The target is a Spy/CpxP family protein refolding chaperone from Paraburkholderia: MKELHAELKITPAEEDQWAKVADVMRNHAKTVDDLIQRRHDNAQQQNAVENLQSWNEIARANAEGSKAMLDAFSALYTSMPDSQKKLADAAFRPTEAHTK

The starting binder is an antibody Fv: VH: EVQLVESGAEVKKPGASVKVSCKASGYTFTYGYMHWVRQAPGQRLEWMGWISPILDTTKYSQKFQDRVTITRDTSASTAYMELSSLRSEDTAIYYCARTPGWTFFNIGPLTGNALAYWGQGTLVTVSS VL: QSALTQPASVSGSPGQSITISCTGTSSDLGGNYYVSWFQQHPGKAPKLMLYDDSKRASGVSSRFSGSKSGNTASLTISGLQAEDEADYYCSSSRYRSKTVFGGGTKLTVL

The predicted pose of the binder on its target:
Amino acid sequence: MKELHAELKITPAEEDQWAKVADVMRNHAKTVDDLIQRRHDNAQQQNAVENLQSWNEIARANAEGSKAMLDAFSALYTSMPDSQKKLADAAFRPTEAHTK
Amino acid sequence: EVQLVESGAEVKKPGASVKVSCKASGYTFTYGYMHWVRQAPGQRLEWMGWISPILDTTKYSQKFQDRVTITRDTSASTAYMELSSLRSEDTAIYYCARTPGWTFFNIGPLTGNALAYWGQGTLVTVSS
Amino acid sequence: QSALTQPASVSGSPGQSITISCTGTSSDLGGNYYVSWFQQHPGKAPKLMLYDDSKRASGVSSRFSGSKSGNTASLTISGLQAEDEADYYCSSSRYRSKTVFGGGTKLTVL
Repeated sequence: MKELHAELKITPAEEDQWAKVADVMRNHAKTVDDLIQRRHDNAQQQNAVENLQSWNEIARANAEGSKAMLDAFSALYTSMPDSQKKLADAAFRPTEAHTK
Repeated sequence: EVQLVESGAEVKKPGASVKVSCKASGYTFTYGYMHWVRQAPGQRLEWMGWISPILDTTKYSQKFQDRVTITRDTSASTAYMELSSLRSEDTAIYYCARTPGWTFFNIGPLTGNALAYWGQGTLVTVSS
Repeated sequence: QSALTQPASVSGSPGQSITISCTGTSSDLGGNYYVSWFQQHPGKAPKLMLYDDSKRASGVSSRFSGSKSGNTASLTISGLQAEDEADYYCSSSRYRSKTVFGGGTKLTVL
């Protein structure tokens, strides 16, 4: 199992805070999916400025989602014991980027 | 590494249902889309539908929409395809296939529209 | 569900180039639809070769190239080798949309 919940070994006591993190992830996914679809639907009709505006909208959505994730995850992380914080540190480390 | 492992071969009678599973590993299961594609012996690939595991939303091929149900269990990193009211024409290999999609930490351009990863296929035989 | 049109078979000799066509309509291939190409050897799952009309999947030889013009996409294989003998399928899709496959082309290397 490679799901983040399992990777972090979220405990029953942490489930309420985890639910907030999961909601942020789900809301961000919906927002980005909707923007990506609009971009693809309009691809043949966009001039260069409109294309850049579309990219900017997605970049802003990702920045807002990253901030929301930071806020929700920081609250959870602060309550974690040190052994669990080490799991979280490993899960977010860029060396995992060799995944595909 | 990304792996999609499907459940074993099935033999069914006409009128029954079949549920094929696809267990994912090596990536964040809730990101991207899981597709189901079938191939009857000697025939072309047919797209059946997809699921977004994070949103729990689906889209079905018009041909199959009345008989197919695609679901997932995010805690098991597994997608399912159930096809009901089986006929002999449903004898085929059923594949799961994944678009890599975006991840929460990958904010680059759209990359996930291609069916880059495939399961090994599940043979379903429908015989009277 | 309509299928994209591919020739049933093509053949070539080692070292030659061949092209496989994939034809649809403005509602399933032309316009803002993206074309992928898959290679399938007997008894194996399809393997993605090309996506987004012309981009090669990771690890795919530069002998494989693709293009799209109007309602027709093309896969070109240069420097034909024995292992290129397989079935080839095109597909077209948009983000969060249906996927339409072609009928498949059997490539024989003589």

The site is almost entirely helical. It centres on the target's stretch from Val24 to Gln44, joined by the N-terminus, residues from Trp55 to Met69, and Ala91 and Phe92. Antibody residues are marked heavy or light and numbered sequentially along each chain. All structures and outcomes here are computed rather than measured, so they may be mistaken.

## Step 1: heavy Tyr117

What does heavy Tyr117 to Val, at the end of CDR-H3, do? The starting design cannot be placed reliably on the target, so its contacts are unknown.

The variant ranks about the same and is no easier to place. The start remains the running best.

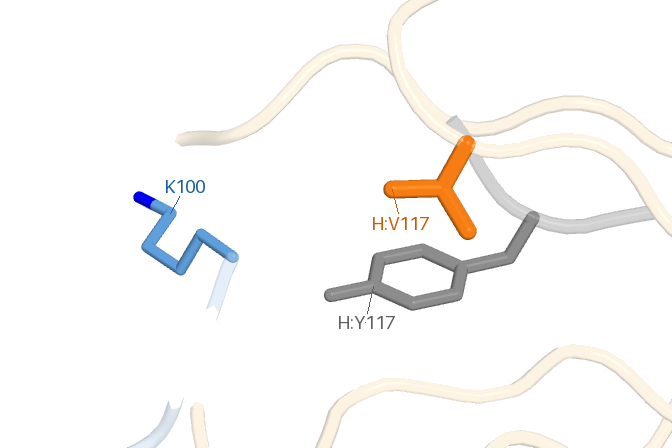
Heavy Tyr117 to Val is shown near target Lys100, with the old side chain gray, the new one orange and the target blue. Only one of the repeated predictions is pictured each time, with dashes for its possible hydrogen bonds; the text goes by what most predictions agree on, which may be fewer bonds.

## Step 2: three loops together

How do heavy Thr28 to Val, light Tyr34 to Ser and light Tyr95 to Trp fare together? They lie in CDR-H1, L1 and L3, with no known partners.

The combination ranks worse and is dropped. Its pose is uncertain, and no single replacement can be blamed.

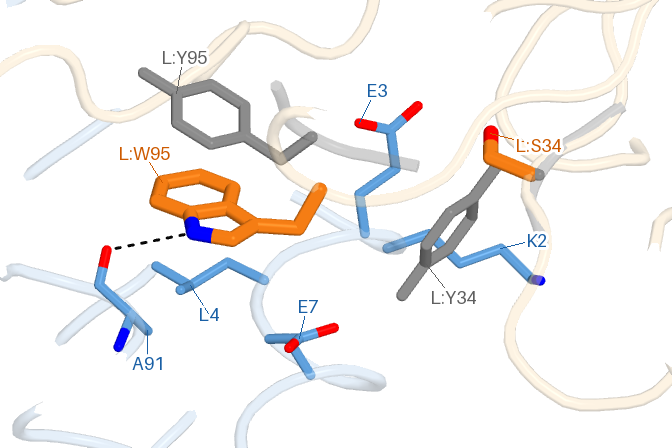
Light Tyr95 to Trp and Tyr34 to Ser appear near target Lys2, Glu3 and Leu4, with the old binder laid onto the new pose.

## Step 3: heavy Leu55

Does CDR-H2 suit a larger, aromatic side chain, as in heavy Leu55 to Tyr?

This design ranks worse. The ring may be too bulky, but there is no dependable pose to check.

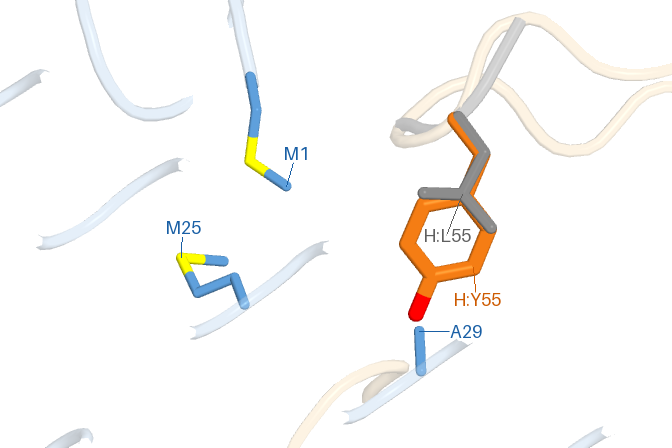
Heavy Leu55 to Tyr appears near target Met1, Met25 and Ala29, with the old binder laid onto the new pose.

## Step 4: light Arg96

What happens when light Arg96 to Asn removes a positive charge from CDR-L3?

It ranks worse than the start. Contacts remain unresolved, though the charge may matter on a target rich in acidic residues.

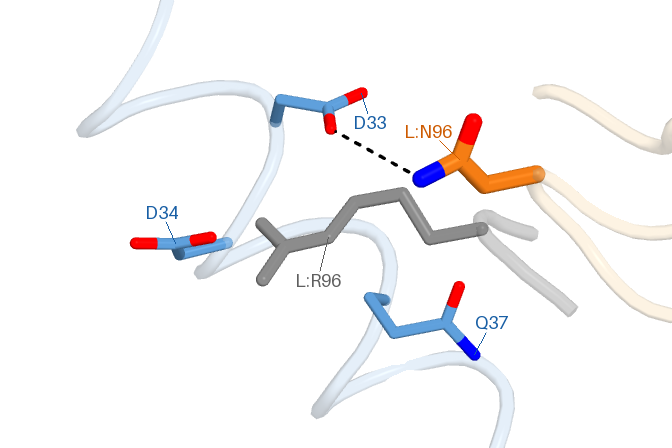
Light Arg96 to Asn is shown with target Asp33, Asp34 and Gln37.

## Step 5: heavy Ile54

How does heavy Ile54 to Glu, trading a hydrophobic CDR-H2 residue for an acid, compare?

The acid ranks worse, again without a settled pose. Burying a charge is costly, which is one possible explanation.

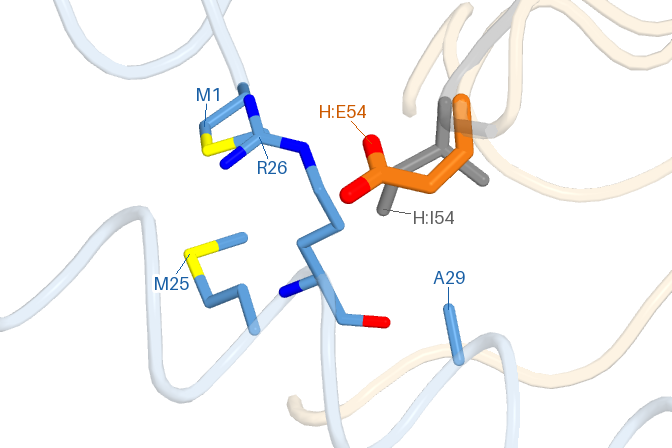
Heavy Ile54 to Glu is shown with target Met1, Met25, Arg26 and Ala29.

## Step 6: light Tyr95

What about light Tyr95 to Arg, which exchanges a CDR-L3 ring for a flexible, charged side chain?

The result ranks worse, and its placement stays uncertain. The tyrosine may supply packing that arginine cannot.

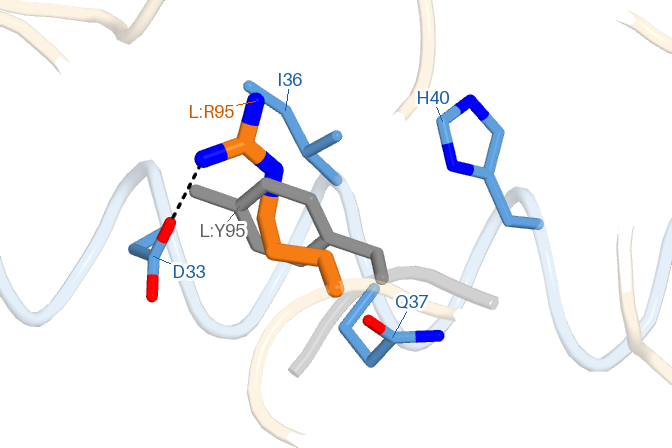
Light Tyr95 to Arg is shown with target Asp33, Ile36, Gln37 and His40.

## Step 7: heavy Pro109

What follows from heavy Pro109 to Asp in CDR-H3, where the proline has no known partner?

The design ranks far better and becomes the running best, now with a well-defined pose. Heavy Asp109 makes no steady target contact, so direct contacts do not explain the gain. Removing proline's backbone constraint may let the loop take a more suitable shape.

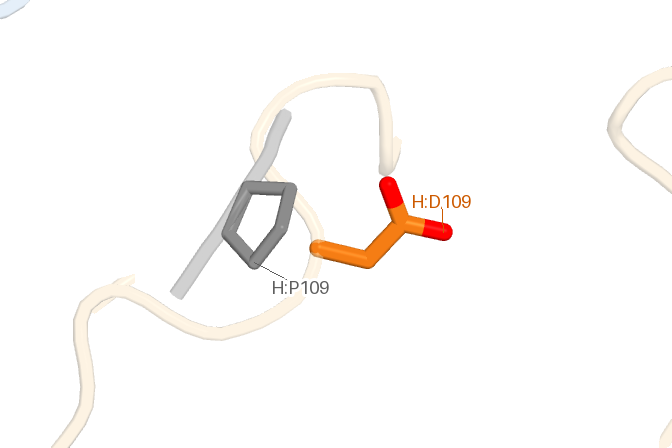
Heavy Pro109 to Asp is shown with no target residue close enough to draw.

## Step 8: heavy Tyr33

How does heavy Tyr33 to Trp fare in CDR-H1? The tyrosine lies against target Asp33 and hydrogen-bonds to it.

Tryptophan ranks worse and is not kept. It only grazes target Asp33. Heavy Ile107 gains contact with target Val32, but heavy Leu110 loses its backbone hydrogen bond to target His40 and its packing against target Trp55. The larger ring probably sacrifices a polar contact and shifts CDR-H3.

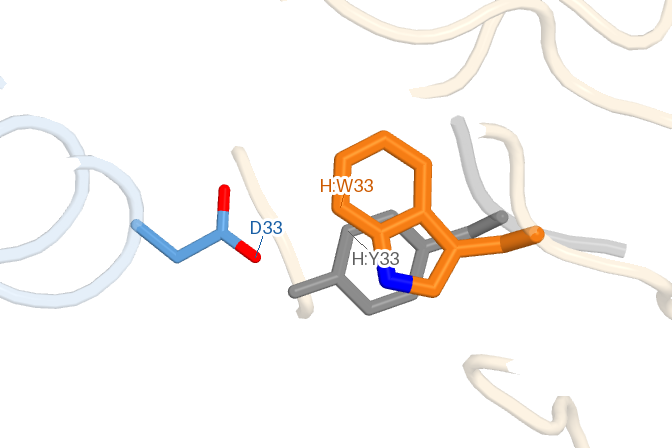
Heavy Tyr33 to Trp is shown with target Asp33.

## Step 9: replacements in both chains

What comes of combining heavy Ser52 to Phe, light Asn32 to Gly and light Thr99 to Ile? Only the asparagine, in CDR-L1, has steady contacts: it hydrogen-bonds to the target backbone at His40, Asp41 and Gln44, and rests against Gln44.

The trio ranks better and is carried forward. Heavy Phe52 in CDR-H2 presses against target Asp33, light Gly32 just brushes target Gln44, and light Ile99 finds no steady partner. Heavy Trp102 loses a hydrogen bond to target Asp33. New packing may outweigh the lost bonds, but the three effects cannot be separated.

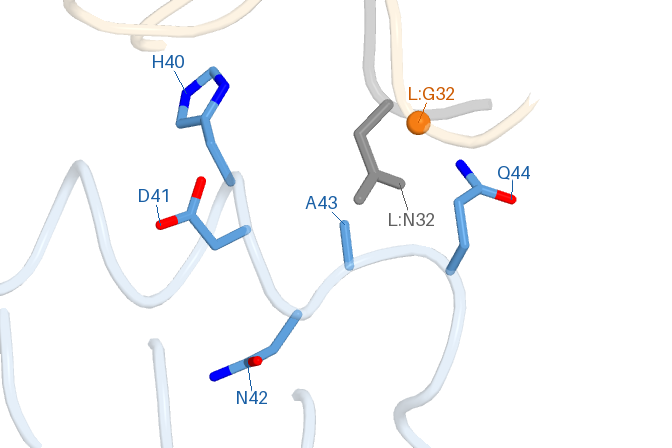
Light Asn32 to Gly is shown with target His40 through Gln44.

## Step 10: heavy Phe29

Does heavy Phe29 to Val matter? At this point the CDR-H1 ring has no consistent target contact.

The ranking hardly moves, and phenylalanine stays. The valine meets target Leu4, heavy Ile54 reaches target Met25, and light Tyr34 reaches target His40. Heavy Arg72, however, nears target Lys2, and their repulsion may offset those gains.

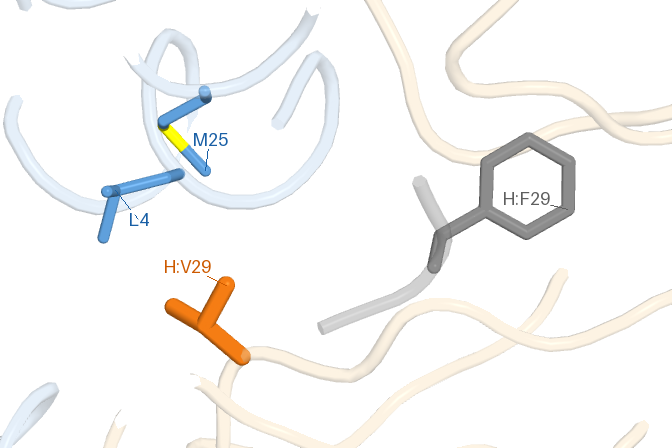
Heavy Phe29 to Val appears near target Leu4 and Met25, with the old binder laid onto the new pose.

## Step 11: CDR-H2, H3 and L3

What do heavy Leu55 to Tyr, heavy Pro100 to Glu and light Arg96 to Ile do together? The leucine lies against target Arg26 and Lys30, while the proline has no steady partner. The arginine forms salt bridges with target Asp33 and Asp34 and a hydrogen bond with target Gln37.

This variant ranks far worse and loses its reliable pose. Removing the salt bridges is a plausible cause, consistent with step 4, but the tyrosine also fared poorly alone and the glutamate may contribute.

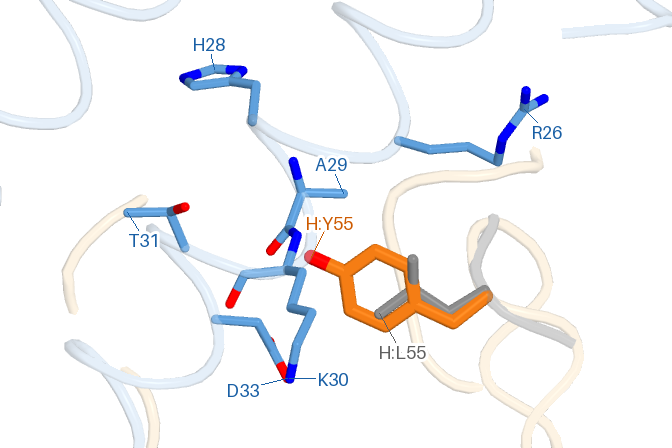
Heavy Leu55 to Tyr appears near target Arg26, Ala29 and Lys30, with the variant laid onto the earlier design's pose.

## Step 12: heavy Thr103

What is the effect of heavy Thr103 to Ser, which removes a CDR-H3 methyl group? The threonine only skims target His98.

Serine ranks better and joins the running best. It lightly touches target Asn62, and light Tyr34 now rests on target His40. These small changes explain little, though a slimmer residue may help the loop settle.

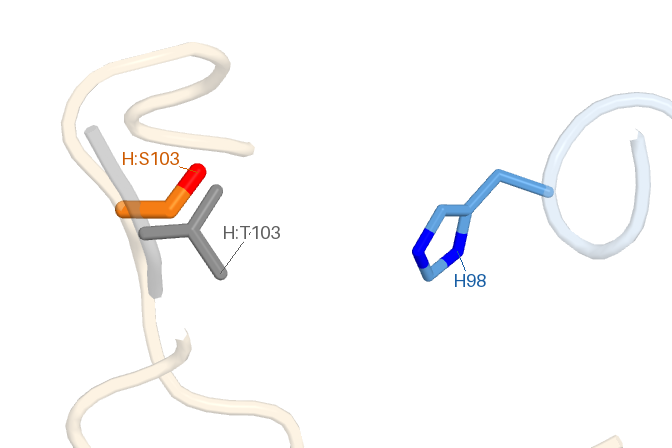
Heavy Thr103 to Ser is shown with target His98.

## Step 13: heavy Tyr33 again

How does heavy Tyr33 to Arg fare? The tyrosine still packs against target Asp33 and hydrogen-bonds to it.

With arginine, the design ranks better and becomes the running best. The new side chain forms a salt bridge with target Asp33. Together with step 8, this suggests that pairing with the acid matters more than aromatic bulk.

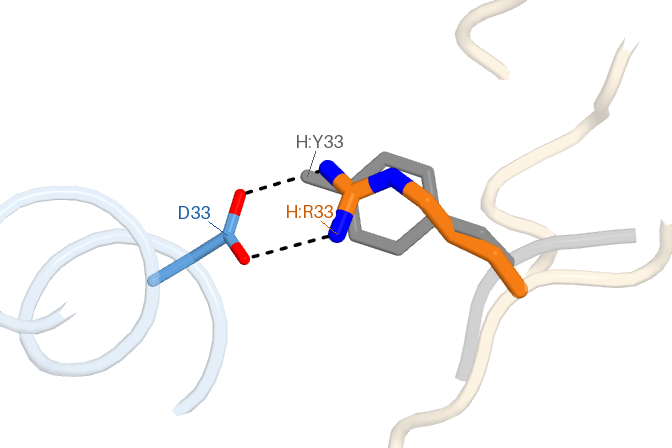
Heavy Tyr33 to Arg is shown with target Asp33.

## Step 14: heavy Trp102

What does heavy Trp102 to Phe change? This CDR-H3 ring covers target Ala29, Val32, Asp33 and Ile36.

The two rank about level, so tryptophan stays. Phenylalanine covers the same residues, suggesting that either ring suffices. Heavy Phe104 gains a backbone hydrogen bond to target Ser66, while packing is lost between heavy Ile107 and target Ala59, and between light Arg96 and target Asp33.

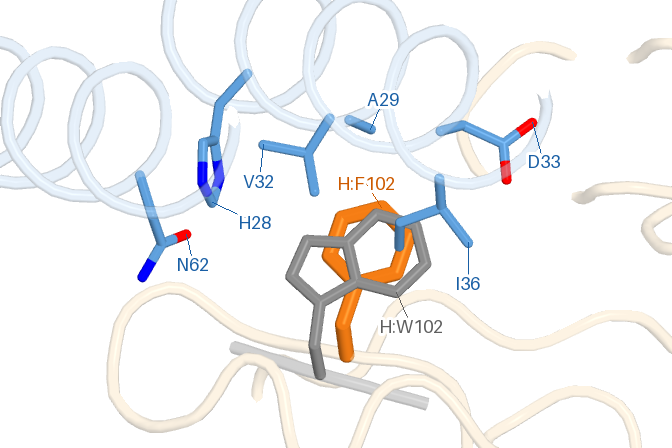
Heavy Trp102 to Phe is shown with target Ala29, Val32, Asp33 and Ile36.

## Step 15: heavy Leu110

How does CDR-H3 take heavy Leu110 to His? The leucine nestles against target Ile36, Trp55 and Ile58, with a backbone hydrogen bond to target His40.

The ranking is essentially unchanged, and leucine is retained. Histidine holds no steady target contact, and heavy Ile107 leaves target Ala59. The contacts do not explain why these losses cost so little.

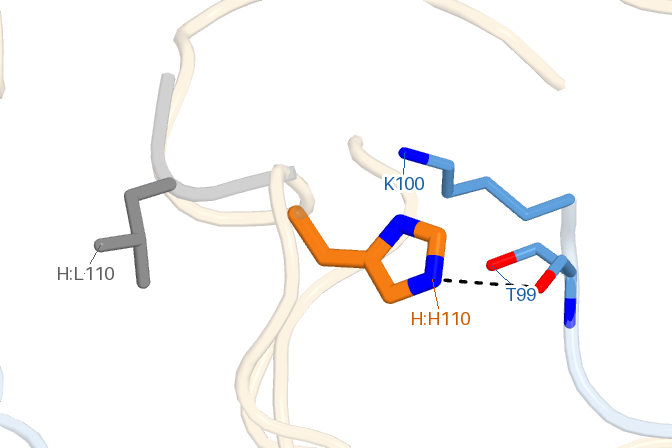
Heavy Leu110 to His appears near target Thr99 and Lys100, with the old binder laid onto the new pose.

## Step 16: light Gly31

What does light Gly31 to Asp do in CDR-L1, where the glycine has no lasting target contact?

It ranks about the same and is not adopted. The aspartate grazes target Gln44, light Tyr34 hydrogen-bonds to the backbone of target His40, and light Arg96 loses its packing against target Asp33. The position is probably too peripheral to matter much.

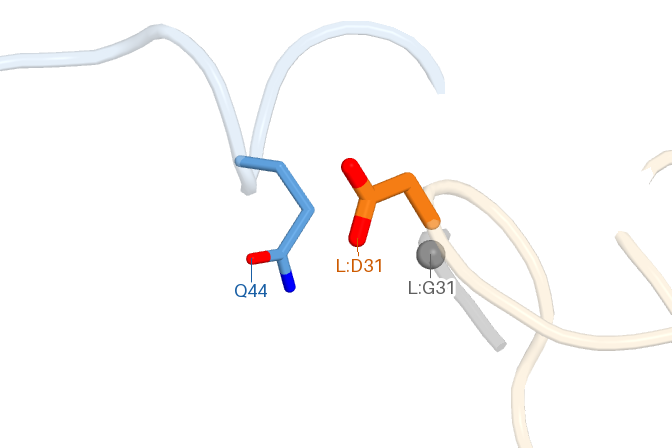
Light Gly31 to Asp is shown with target Gln44.

## What this target wants

The best design overall comes from step 13: VH: EVQLVESGAEVKKPGASVKVSCKASGYTFTYGRMHWVRQAPGQRLEWMGWIFPILDTTKYSQKFQDRVTITRDTSASTAYMELSSLRSEDTAIYYCARTPGWSFFNIGDLTGNALAYWGQGTLVTVSS VL: QSALTQPASVSGSPGQSITISCTGTSSDLGGGYYVSWFQQHPGKAPKLMLYDDSKRASGVSSRFSGSKSGNTASLTISGLQAEDEADYYCSSSRYRSKIVFGGGTKLTVL

It carries heavy Tyr33 to Arg, Ser52 to Phe, Thr103 to Ser and Pro109 to Asp, plus light Asn32 to Gly and Thr99 to Ile. It ranks far better than the start, and its interface is predicted with confidence.

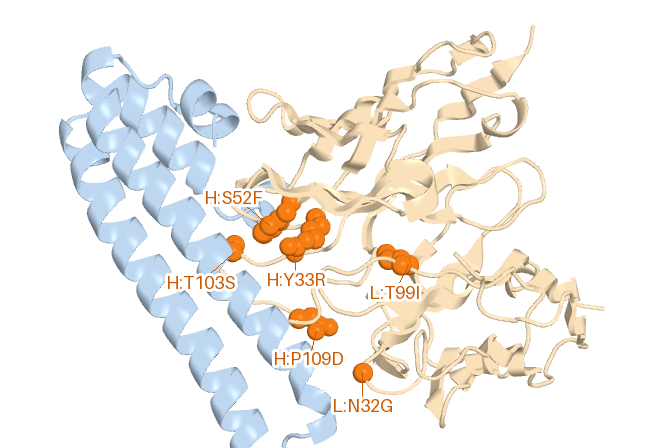
The whole final complex shows the target in pale blue, the binder in pale orange and side chains that differ from the start as orange spheres.

The predictions favor positive charges facing the target's acids. Heavy Arg33 pairs with target Asp33, light Arg96 with target Asp33 and Asp34, and light Arg94 with target Asp41. Beside them, light Tyr95 hydrogen-bonds to target Asp33 and lies along that helix as far as His40.

They also favor hydrophobic packing. Heavy Ile54 and Leu55 cover the target around Arg26, Ala29 and Lys30, and either Trp or Phe at heavy 102 covers target Val32 and Ile36. Heavy Phe104 and Ile107, never varied, reach the target between Ile58 and Met69. Heavy Phe29 and Leu110 add packing but tolerated the replacements tried. Within CDR-H3, Ser is favored over Thr at heavy 103 and, above all, Asp over Pro at heavy 109, probably through loop shape.

The predictions argue against an acid at heavy 54, tyrosine at heavy 55, tryptophan at heavy 33, arginine at light 95, and losing the positive charge at light 96.